User: Which surface of the target does this minibinder cover?

Expert: The target is the flagellar assembly factor FliW from Bacillaceae, and the binder lays its first helix across a largely hydrophobic patch of loops and short helices. All structures and outcomes here are computed, not measured in an assay.

User: These are the starting sequences.

Target: MRIQTKYLGEVDSNEELVINFFSGLPGFTNESKFMLLDLPGNPVFQILQSIITPDIAFVLTNPYHFHQDYAFELDSTVNESLKITNEKDVTVFSIVTLKDPFENSTLNLKAPIIINPTSKLGKQYILNVDNYLTKTSITQVKSSVVRGV

Binder: MEEEERGRRRANDPEVIRRRRKITLLSLQYLRLFIKPRGSLEEARETIEIAEEFLEEVEGEESEDARRIREELRRLLEELRKLEREIERRQ

Backbone model:
């Protein structure tokens, strides 16, 4: 199948690689079918591309590169809806909001994208904890130990 | 024509190229952030190679976007080459 993409133009791909977001994404509830694209020569960003609407695409990155202690639990409803049965069924991404200058770019650590690569199901899951932000600075590369003041 | 234009974007479309160049530059700035704390010679060299190839792509182009990208890439390459030398000396 051939799809039109925001960053790569026309891409010829396999229908088996389509990821279903049956609940859509917040703000994009009419978009249920996406494809995860690699960028040539770019090992840190991937693109979650709508297969229908070329201008609808999200920049994703591995949040553990920025925050090594990033951790959360998925509730049973999410596990069931995504058909997650083991750790290999879970791939985690953060949406990157790229800014100019780059230092103003942010990660959404509060609402990661969860993809089960086996079932080809995905969801943006809002974490039920208060220690992660929707706009976390991209330049904040590691956890710091903060001395009590 | 209208159906083809609505349904297709070619890789050489000027808007696609512009968007790809922006995201490539930003990803290189992101990679630099990790090279410094990790001290990886391999990552530094791979990032330099990508930046050099990108600089060659835009070298002869006269647009303001290309000029800005070349300036950013030259600064980035200076920083990356400095990091590479520092990492190499530690071995």
């Amino acid at each position: 199948m051939r799809i039109q993409t925001k960053y790569l133009g026309e891409v010829d791909s396999n229908e088996e690689l389509v990821i279903n977001f049956f609940s859509g994404l917040p703000g994009f509830t009419n978009e249920s079918k996406f494809m995860l694209l690699d960028l040539p020569g770019n090992p840190v960003f991937q693109i979650l591309q709508s297969i229908i609407t070329p201008d609808i695409a999200f920049v994703l990155t591995n949040p553990y590169h920025f925050h090594q202690d990033y951790a959360f639990e998925l509730d049973s409803t999410v596990n069931e809806s995504l058909k997650i049965t083991n750790e290999k069924d879970v791939t985690v991404f953060s949406i990157v909001t790229l800014k100019d200058p780059f230092e103003n770019s942010t990660l959404n650590l509060k609402a990661p994208i969860i993809i089960n690569p086996t079932s080809k199901l995905g969801k943006q899951y809002i974490l039920n904890v208060d220690n992660y932000l929707t706009k976390t600075s991209i330049t904040q590369v590691k956890s710091s130990v903060v001395r009590g003041v | 024509m209208e159906e083809e234009e609505r349904g297709r974007r070619r890789a050489n479309d000027p808007e696609v190229i512009r968007r790809r160049r922006k995201i490539t530059l930003l990803s290189l700035q992101y990679l630099r952030l990790f090279i410094k704390p990790r001290g990886s010679l391999e990552e530094a060299r791979e990032t330099i190679e990508i930046a050099e190839e990108f600089l060659e792509e835009v070298e002869g182009e006269e647009s303001e976007d290309a000029r800005r990208i070349r300036e950013e890439l030259r600064r980035l390459l200076e920083e990356l080459r400095k990091l590479e030398r520092e990492i190499e000396r530690r071995q």

Each step changes the binder and is compared with the best design so far. What's the verdict on Thr24Met?

Expert: Neutral, with predicted binding about the same. Threonine has no steady contact, while the longer methionine reaches the target's Gly41 and Asn42 without evident benefit. Thr24 stays.

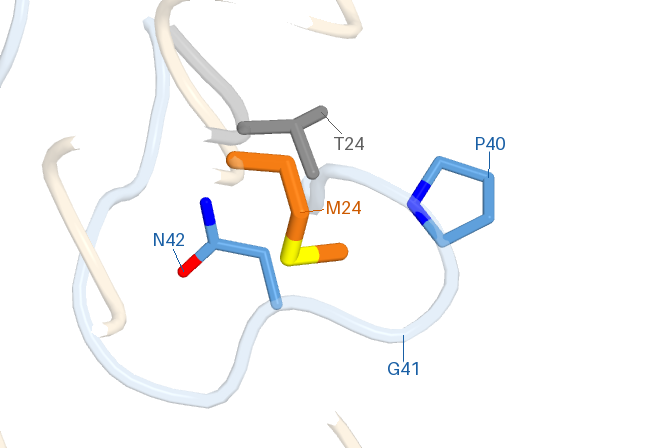
Thr24Met near target Gly41 and Asn42, with the old side chain gray, the new one orange and target residues blue. These views use one predicted model apiece and draw its polar contacts as dashes; the text goes by what most predictions agree on, which may be fewer bonds.

User: Briefly: Val16Ser, Arg19Ser, Phe34Gln and Val58Ile together, and binding?

Expert: They severely impair predicted binding, leaving no reliable placement of the binder. Val16 and Arg19 normally cover the target's loop from Lys6 to Gly9, and Phe34 meets its His65, Phe66 and Val141; Val58 has no steady contact. Stripping hydrophobic surface from both ends of the helix may be responsible, though no single substitution can be blamed.

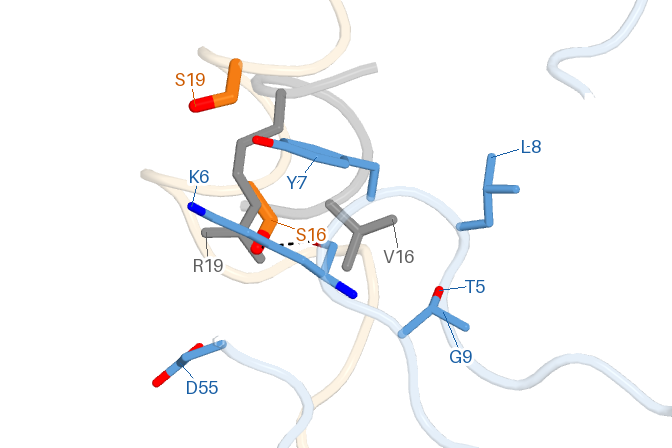
Val16Ser and Arg19Ser beside target Lys6, Tyr7, Leu8 and Gly9.

User: True or false: with Leu26Ala, the binder holds the target less well than the best design so far.

Expert: False; it is predicted to bind better, so Ala26 is carried forward. Alanine still touches the target's Leu98 and Phe102, as leucine does, while binder Ile23 loses target Val59 and Leu98. The contacts don't explain the gain, though a smaller side chain may let the helix settle more comfortably.

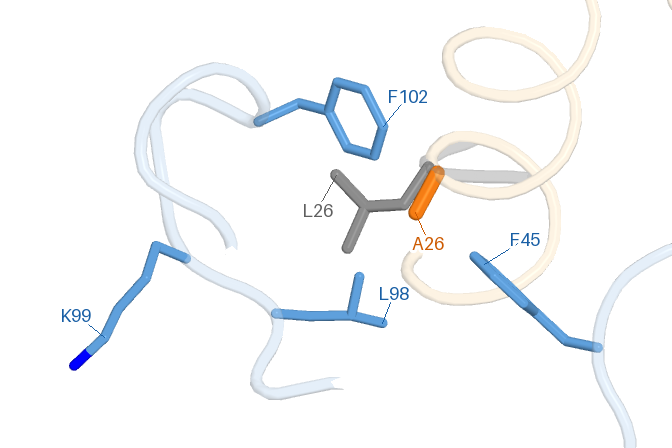
Leu26Ala facing target Leu98 and Phe102.

User: What's the verdict on Arg10Ile, Val16Asn, Tyr30Phe and Leu33Tyr together?

Expert: Unfavourable, with far weaker predicted binding. Position 10 loses its faint contact, and Asn16 only grazes target Lys6, whereas valine covers Tyr7, Leu8 and Gly9. Phe30 loses target Thr61, Tyr33 loses target Phe66, and binder Arg9 gives up its salt bridge to target Asp55. Any of these could contribute.

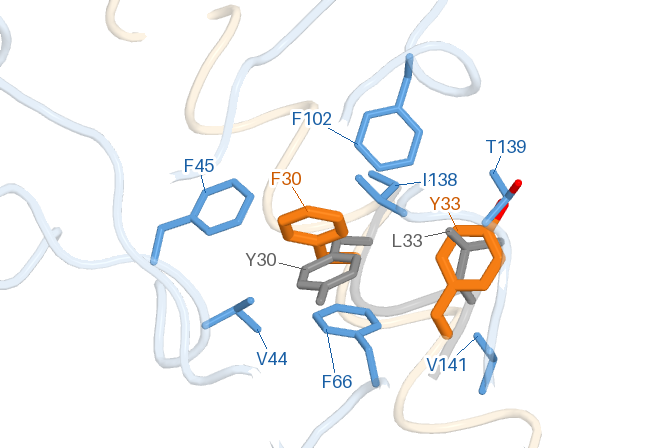
Tyr30Phe and Leu33Tyr among target Phe45, Phe66 and Phe102.

User: Briefly: Lys82Arg and binding?

Expert: No appreciable effect is predicted. This swap preserves the charge on the third helix, and neither side chain has a steady target contact. Lys82 stays.

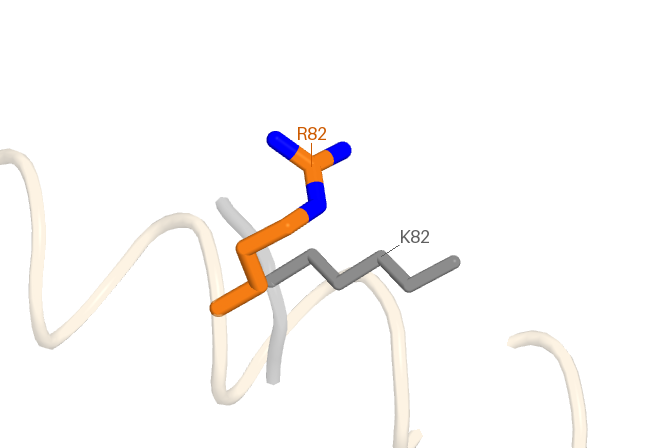
Lys82Arg, with no target residue close enough to be drawn.

User: True or false: Ile23Val leaves the binder weaker than the best design so far.

Expert: False; predicted binding improves, and Val23 is kept. Valine retains isoleucine's contacts with target Tyr7 and Leu39 and adds Phe45 and Leu98. Binder Arg19 gains a hydrogen bond to the backbone of target Lys6, although binder Tyr30 loses target Val44. Trimming a carbon may allow a closer fit in this hydrophobic hollow.

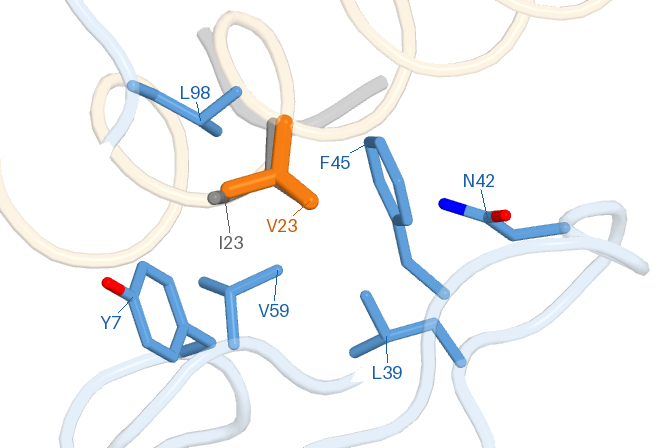
Ile23Val among target Tyr7, Leu39, Phe45 and Leu98.

User: What's the verdict on Thr24Met in this new background?

Expert: Neutral again: predicted binding is essentially unchanged. Threonine brushes target Asn42, and methionine rests against both Gly41 and Asn42, but the added contact seems to be worth little. It isn't adopted at this step.

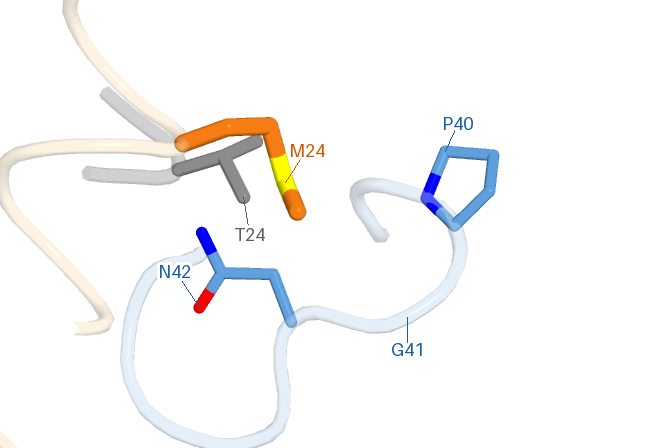
Thr24Met beside target Pro40, Gly41 and Asn42.

User: Briefly: Thr24Met with Phe34Leu, Pro37Met and Ile50Met, and binding?

Expert: They improve it in the predictions, and all four are carried forward. Met24 lies against target Asn42, Leu34 trades target Val141 for His65 while keeping Phe66, and Met37 reaches Phe66, where proline has no steady contact. On the second helix, Met50 firms up a marginal contact with target Pro43.

Binder Tyr30 also regains target Val44 and forms hydrogen bonds to Thr61 and His65, while binder Val23 loses target Phe45. Better packing around Phe66 is a plausible cause, but the credit belongs to the group.

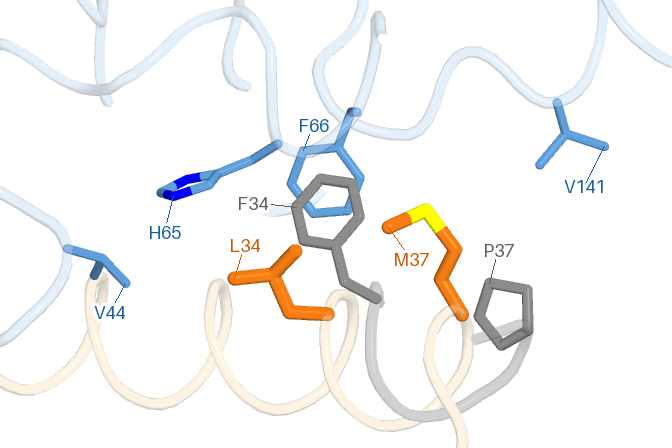
Phe34Leu and Pro37Met near target His65 and Phe66.

User: True or false: with Ser27Arg, Arg32Tyr, Met50Lys and Asp65Glu, the binder falls behind the best design so far.

Expert: True, and by a wide margin in the predictions, which yield no trustworthy bound arrangement. The substitutions remove Ser27, which hydrogen-bonds to target Asn42 and touches Phe45; Arg32, which forms a salt bridge with target Glu103; and Met50, which meets target Pro43. Binder Asp65 has no steady contact. Arginine may be too bulky at position 27, but its effect isn't isolated.

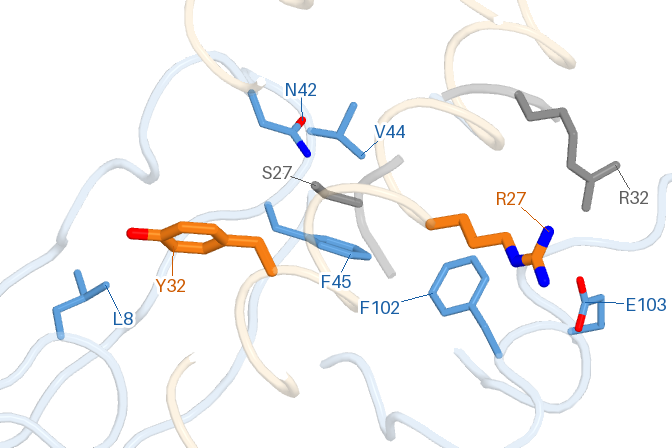
Ser27Arg and Arg32Tyr with target Asn42, Phe45, Phe102 and Glu103.

User: What's the verdict on Leu31Tyr?

Expert: Unfavourable, with a large drop in predicted binding. Tyrosine touches target Pro43 and Val44 just as leucine does, yet hydrogen bonds disappear elsewhere: from binder Arg19 and Arg20 to the backbone of target Lys6 and Tyr7, and from binder Tyr30 to target His65. The larger ring probably nudges the whole helix out of place.

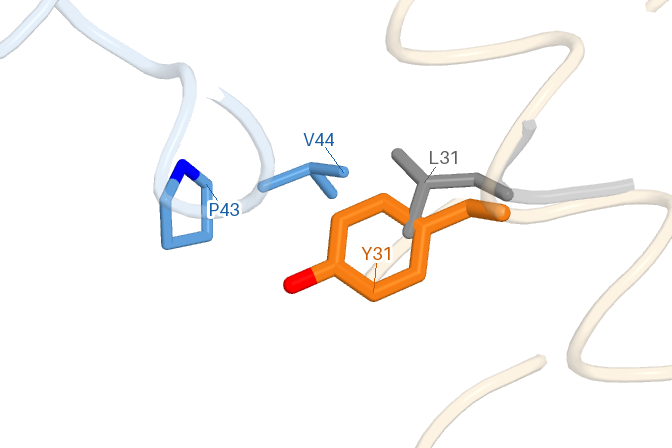
Leu31Tyr against target Pro43 and Val44.

User: Briefly: Leu33Phe and binding?

Expert: It impairs predicted binding. Phenylalanine keeps leucine's contacts with target Phe66 and Phe102 and adds Glu103 and Thr139. However, binder Val16 loses target Gly9, and binder Tyr30 loses target Thr61. The extra bulk seems to gain local contact at the expense of the overall fit.

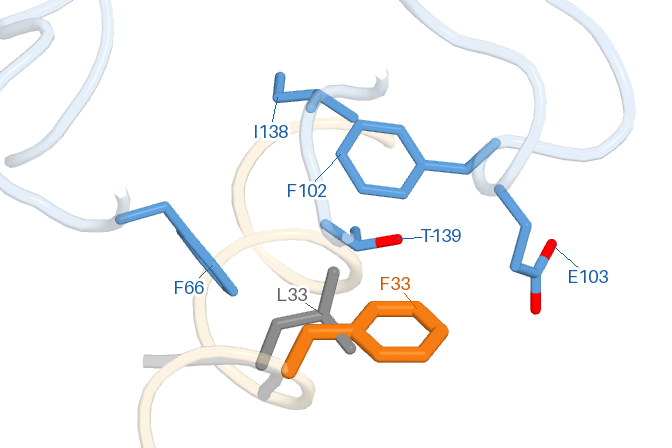
Leu33Phe near target Phe66, Phe102, Glu103 and Thr139.

User: True or false: Arg19Leu, Met24Leu, Ser27Glu and Leu34Glu together bind less well than the best design so far.

Expert: True; predicted binding is much weaker, and no dependable complex emerges. Leucine cannot make Arg19's side-chain hydrogen bond to target Lys6, and Met24's contact with target Asn42 is among those put at risk. The glutamates put charges where Ser27 meets target Phe45 and Leu34 meets target Phe66. Burying them could be costly, though the four effects can't be separated.

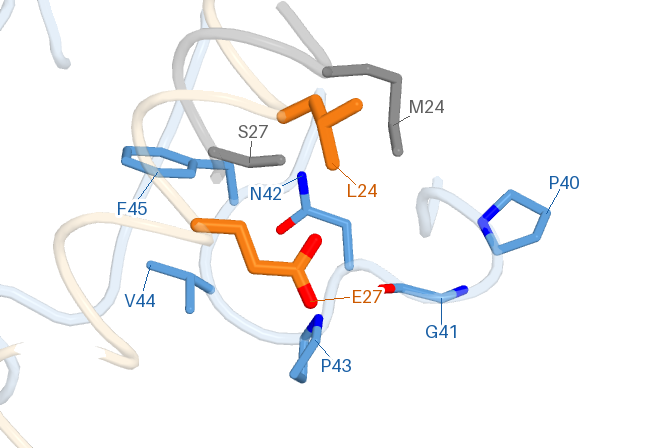
Ser27Glu and Met24Leu along the target loop from Pro40 to Phe45.

User: What's the verdict on Leu34Val?

Expert: Unfavourable, as predicted binding weakens. Leucine spans target His65 and Phe66, whereas valine touches only Phe66, presumably because it is too short. A salt bridge gained between binder Arg9 and target Asp55 doesn't make up the difference.

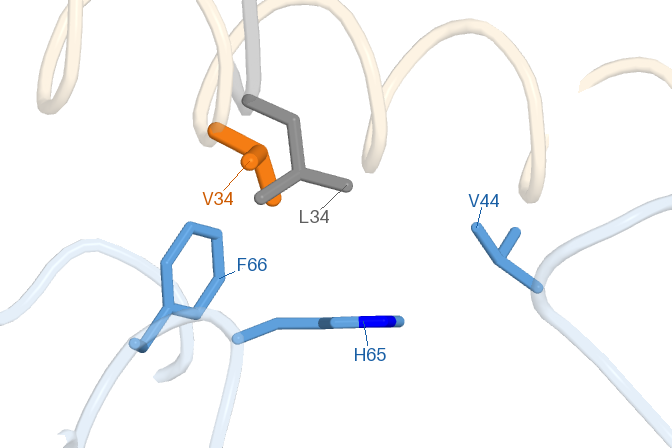
Leu34Val beside target His65 and Phe66.

User: Briefly: Arg38Gln and binding?

Expert: Little or no effect is predicted. Arginine only skims target His65, and glutamine skims His65 and Gln68, so this rim position seems to contribute little. Binder Tyr30 gains a hydrogen bond to the backbone of target Asn62, to no clear advantage. Arg38 stays.

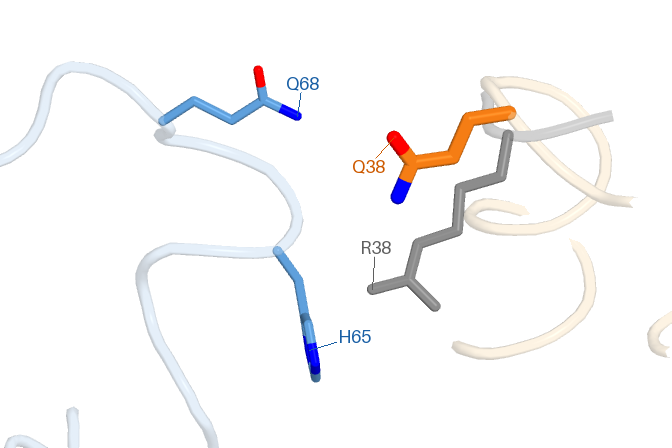
Arg38Gln near target His65 and Gln68.

User: True or false: with Gln29Ile, the binder no longer matches the best design so far.

Expert: True, it is predicted to bind less well. Both side chains lie against target Phe102, but binder Tyr30 loses target Thr61. Isoleucine branches close to the backbone, which may disturb how this turn of the helix sits.

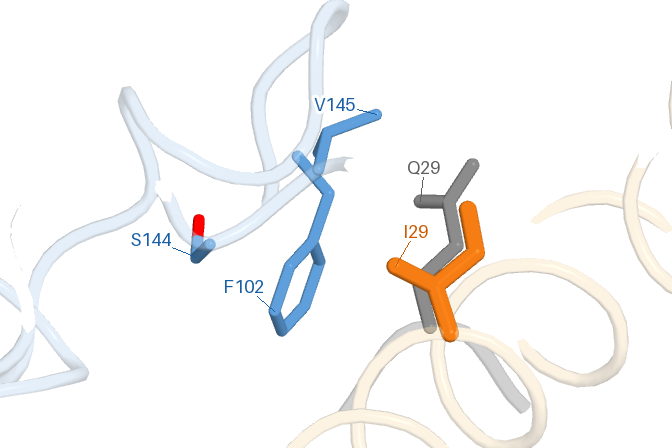
Gln29Ile beside target Phe102.

User: What's the verdict on Gln29Tyr?

Expert: Neutral; predicted binding holds about level. Tyrosine leans on target Phe102 as glutamine does, which suggests that isoleucine's problem is shape more than size. Gln29 stays.

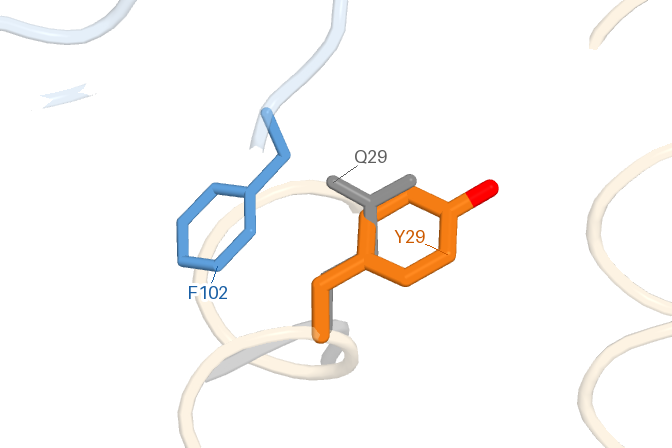
Gln29Tyr against target Phe102.

User: Which design comes out best overall, and what does this target want?

Expert: The best carries Ile23Val, Thr24Met, Leu26Ala, Phe34Leu, Pro37Met and Ile50Met. It is predicted to bind far better than the starting design, and its interface is modelled with confidence.

Final binder: MEEEERGRRRANDPEVIRRRRKVMLASLQYLRLLIKMRGSLEEARETIEMAEEFLEEVEGEESEDARRIREELRRLLEELRKLEREIERRQ

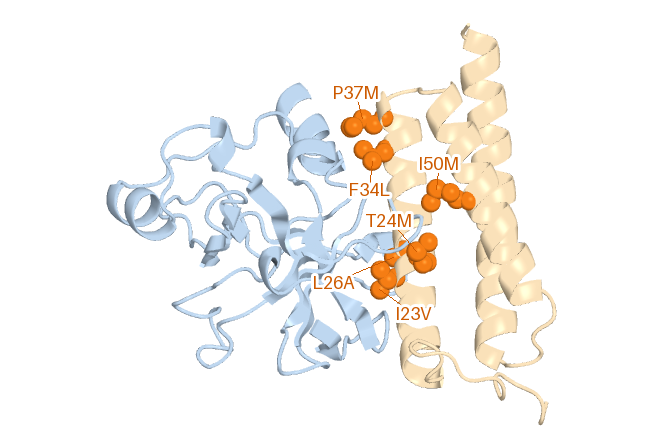
The whole final complex, with the target pale blue, the binder pale orange and side chains that differ from the start as orange spheres.

The predictions favor a closely seated first helix with modest side chains at its centre: valine at 23 by target Tyr7 and Leu39, alanine at 26 against Leu98 and Phe102, and leucine at 31 over Pro43 and Val44. Binder Leu33, Leu34 and Met37 gather around target Phe66, while Tyr30 sits among the target's aromatic rings and hydrogen-bonds to Thr61 and His65.

Binder Val16, Arg19 and Arg20 hold the target's loop around Tyr7, Ser27 bonds to target Asn42, and Arg32 pairs with target Glu103. These are sensible to keep, although none is tested alone.

The predictions argue against tyrosine at 31, phenylalanine at 33, valine at 34 and isoleucine at 29, and, less certainly, against polar or charged replacements at 16 and 34 or long charged ones at 27. On this surface, fit appears to matter more than added contact.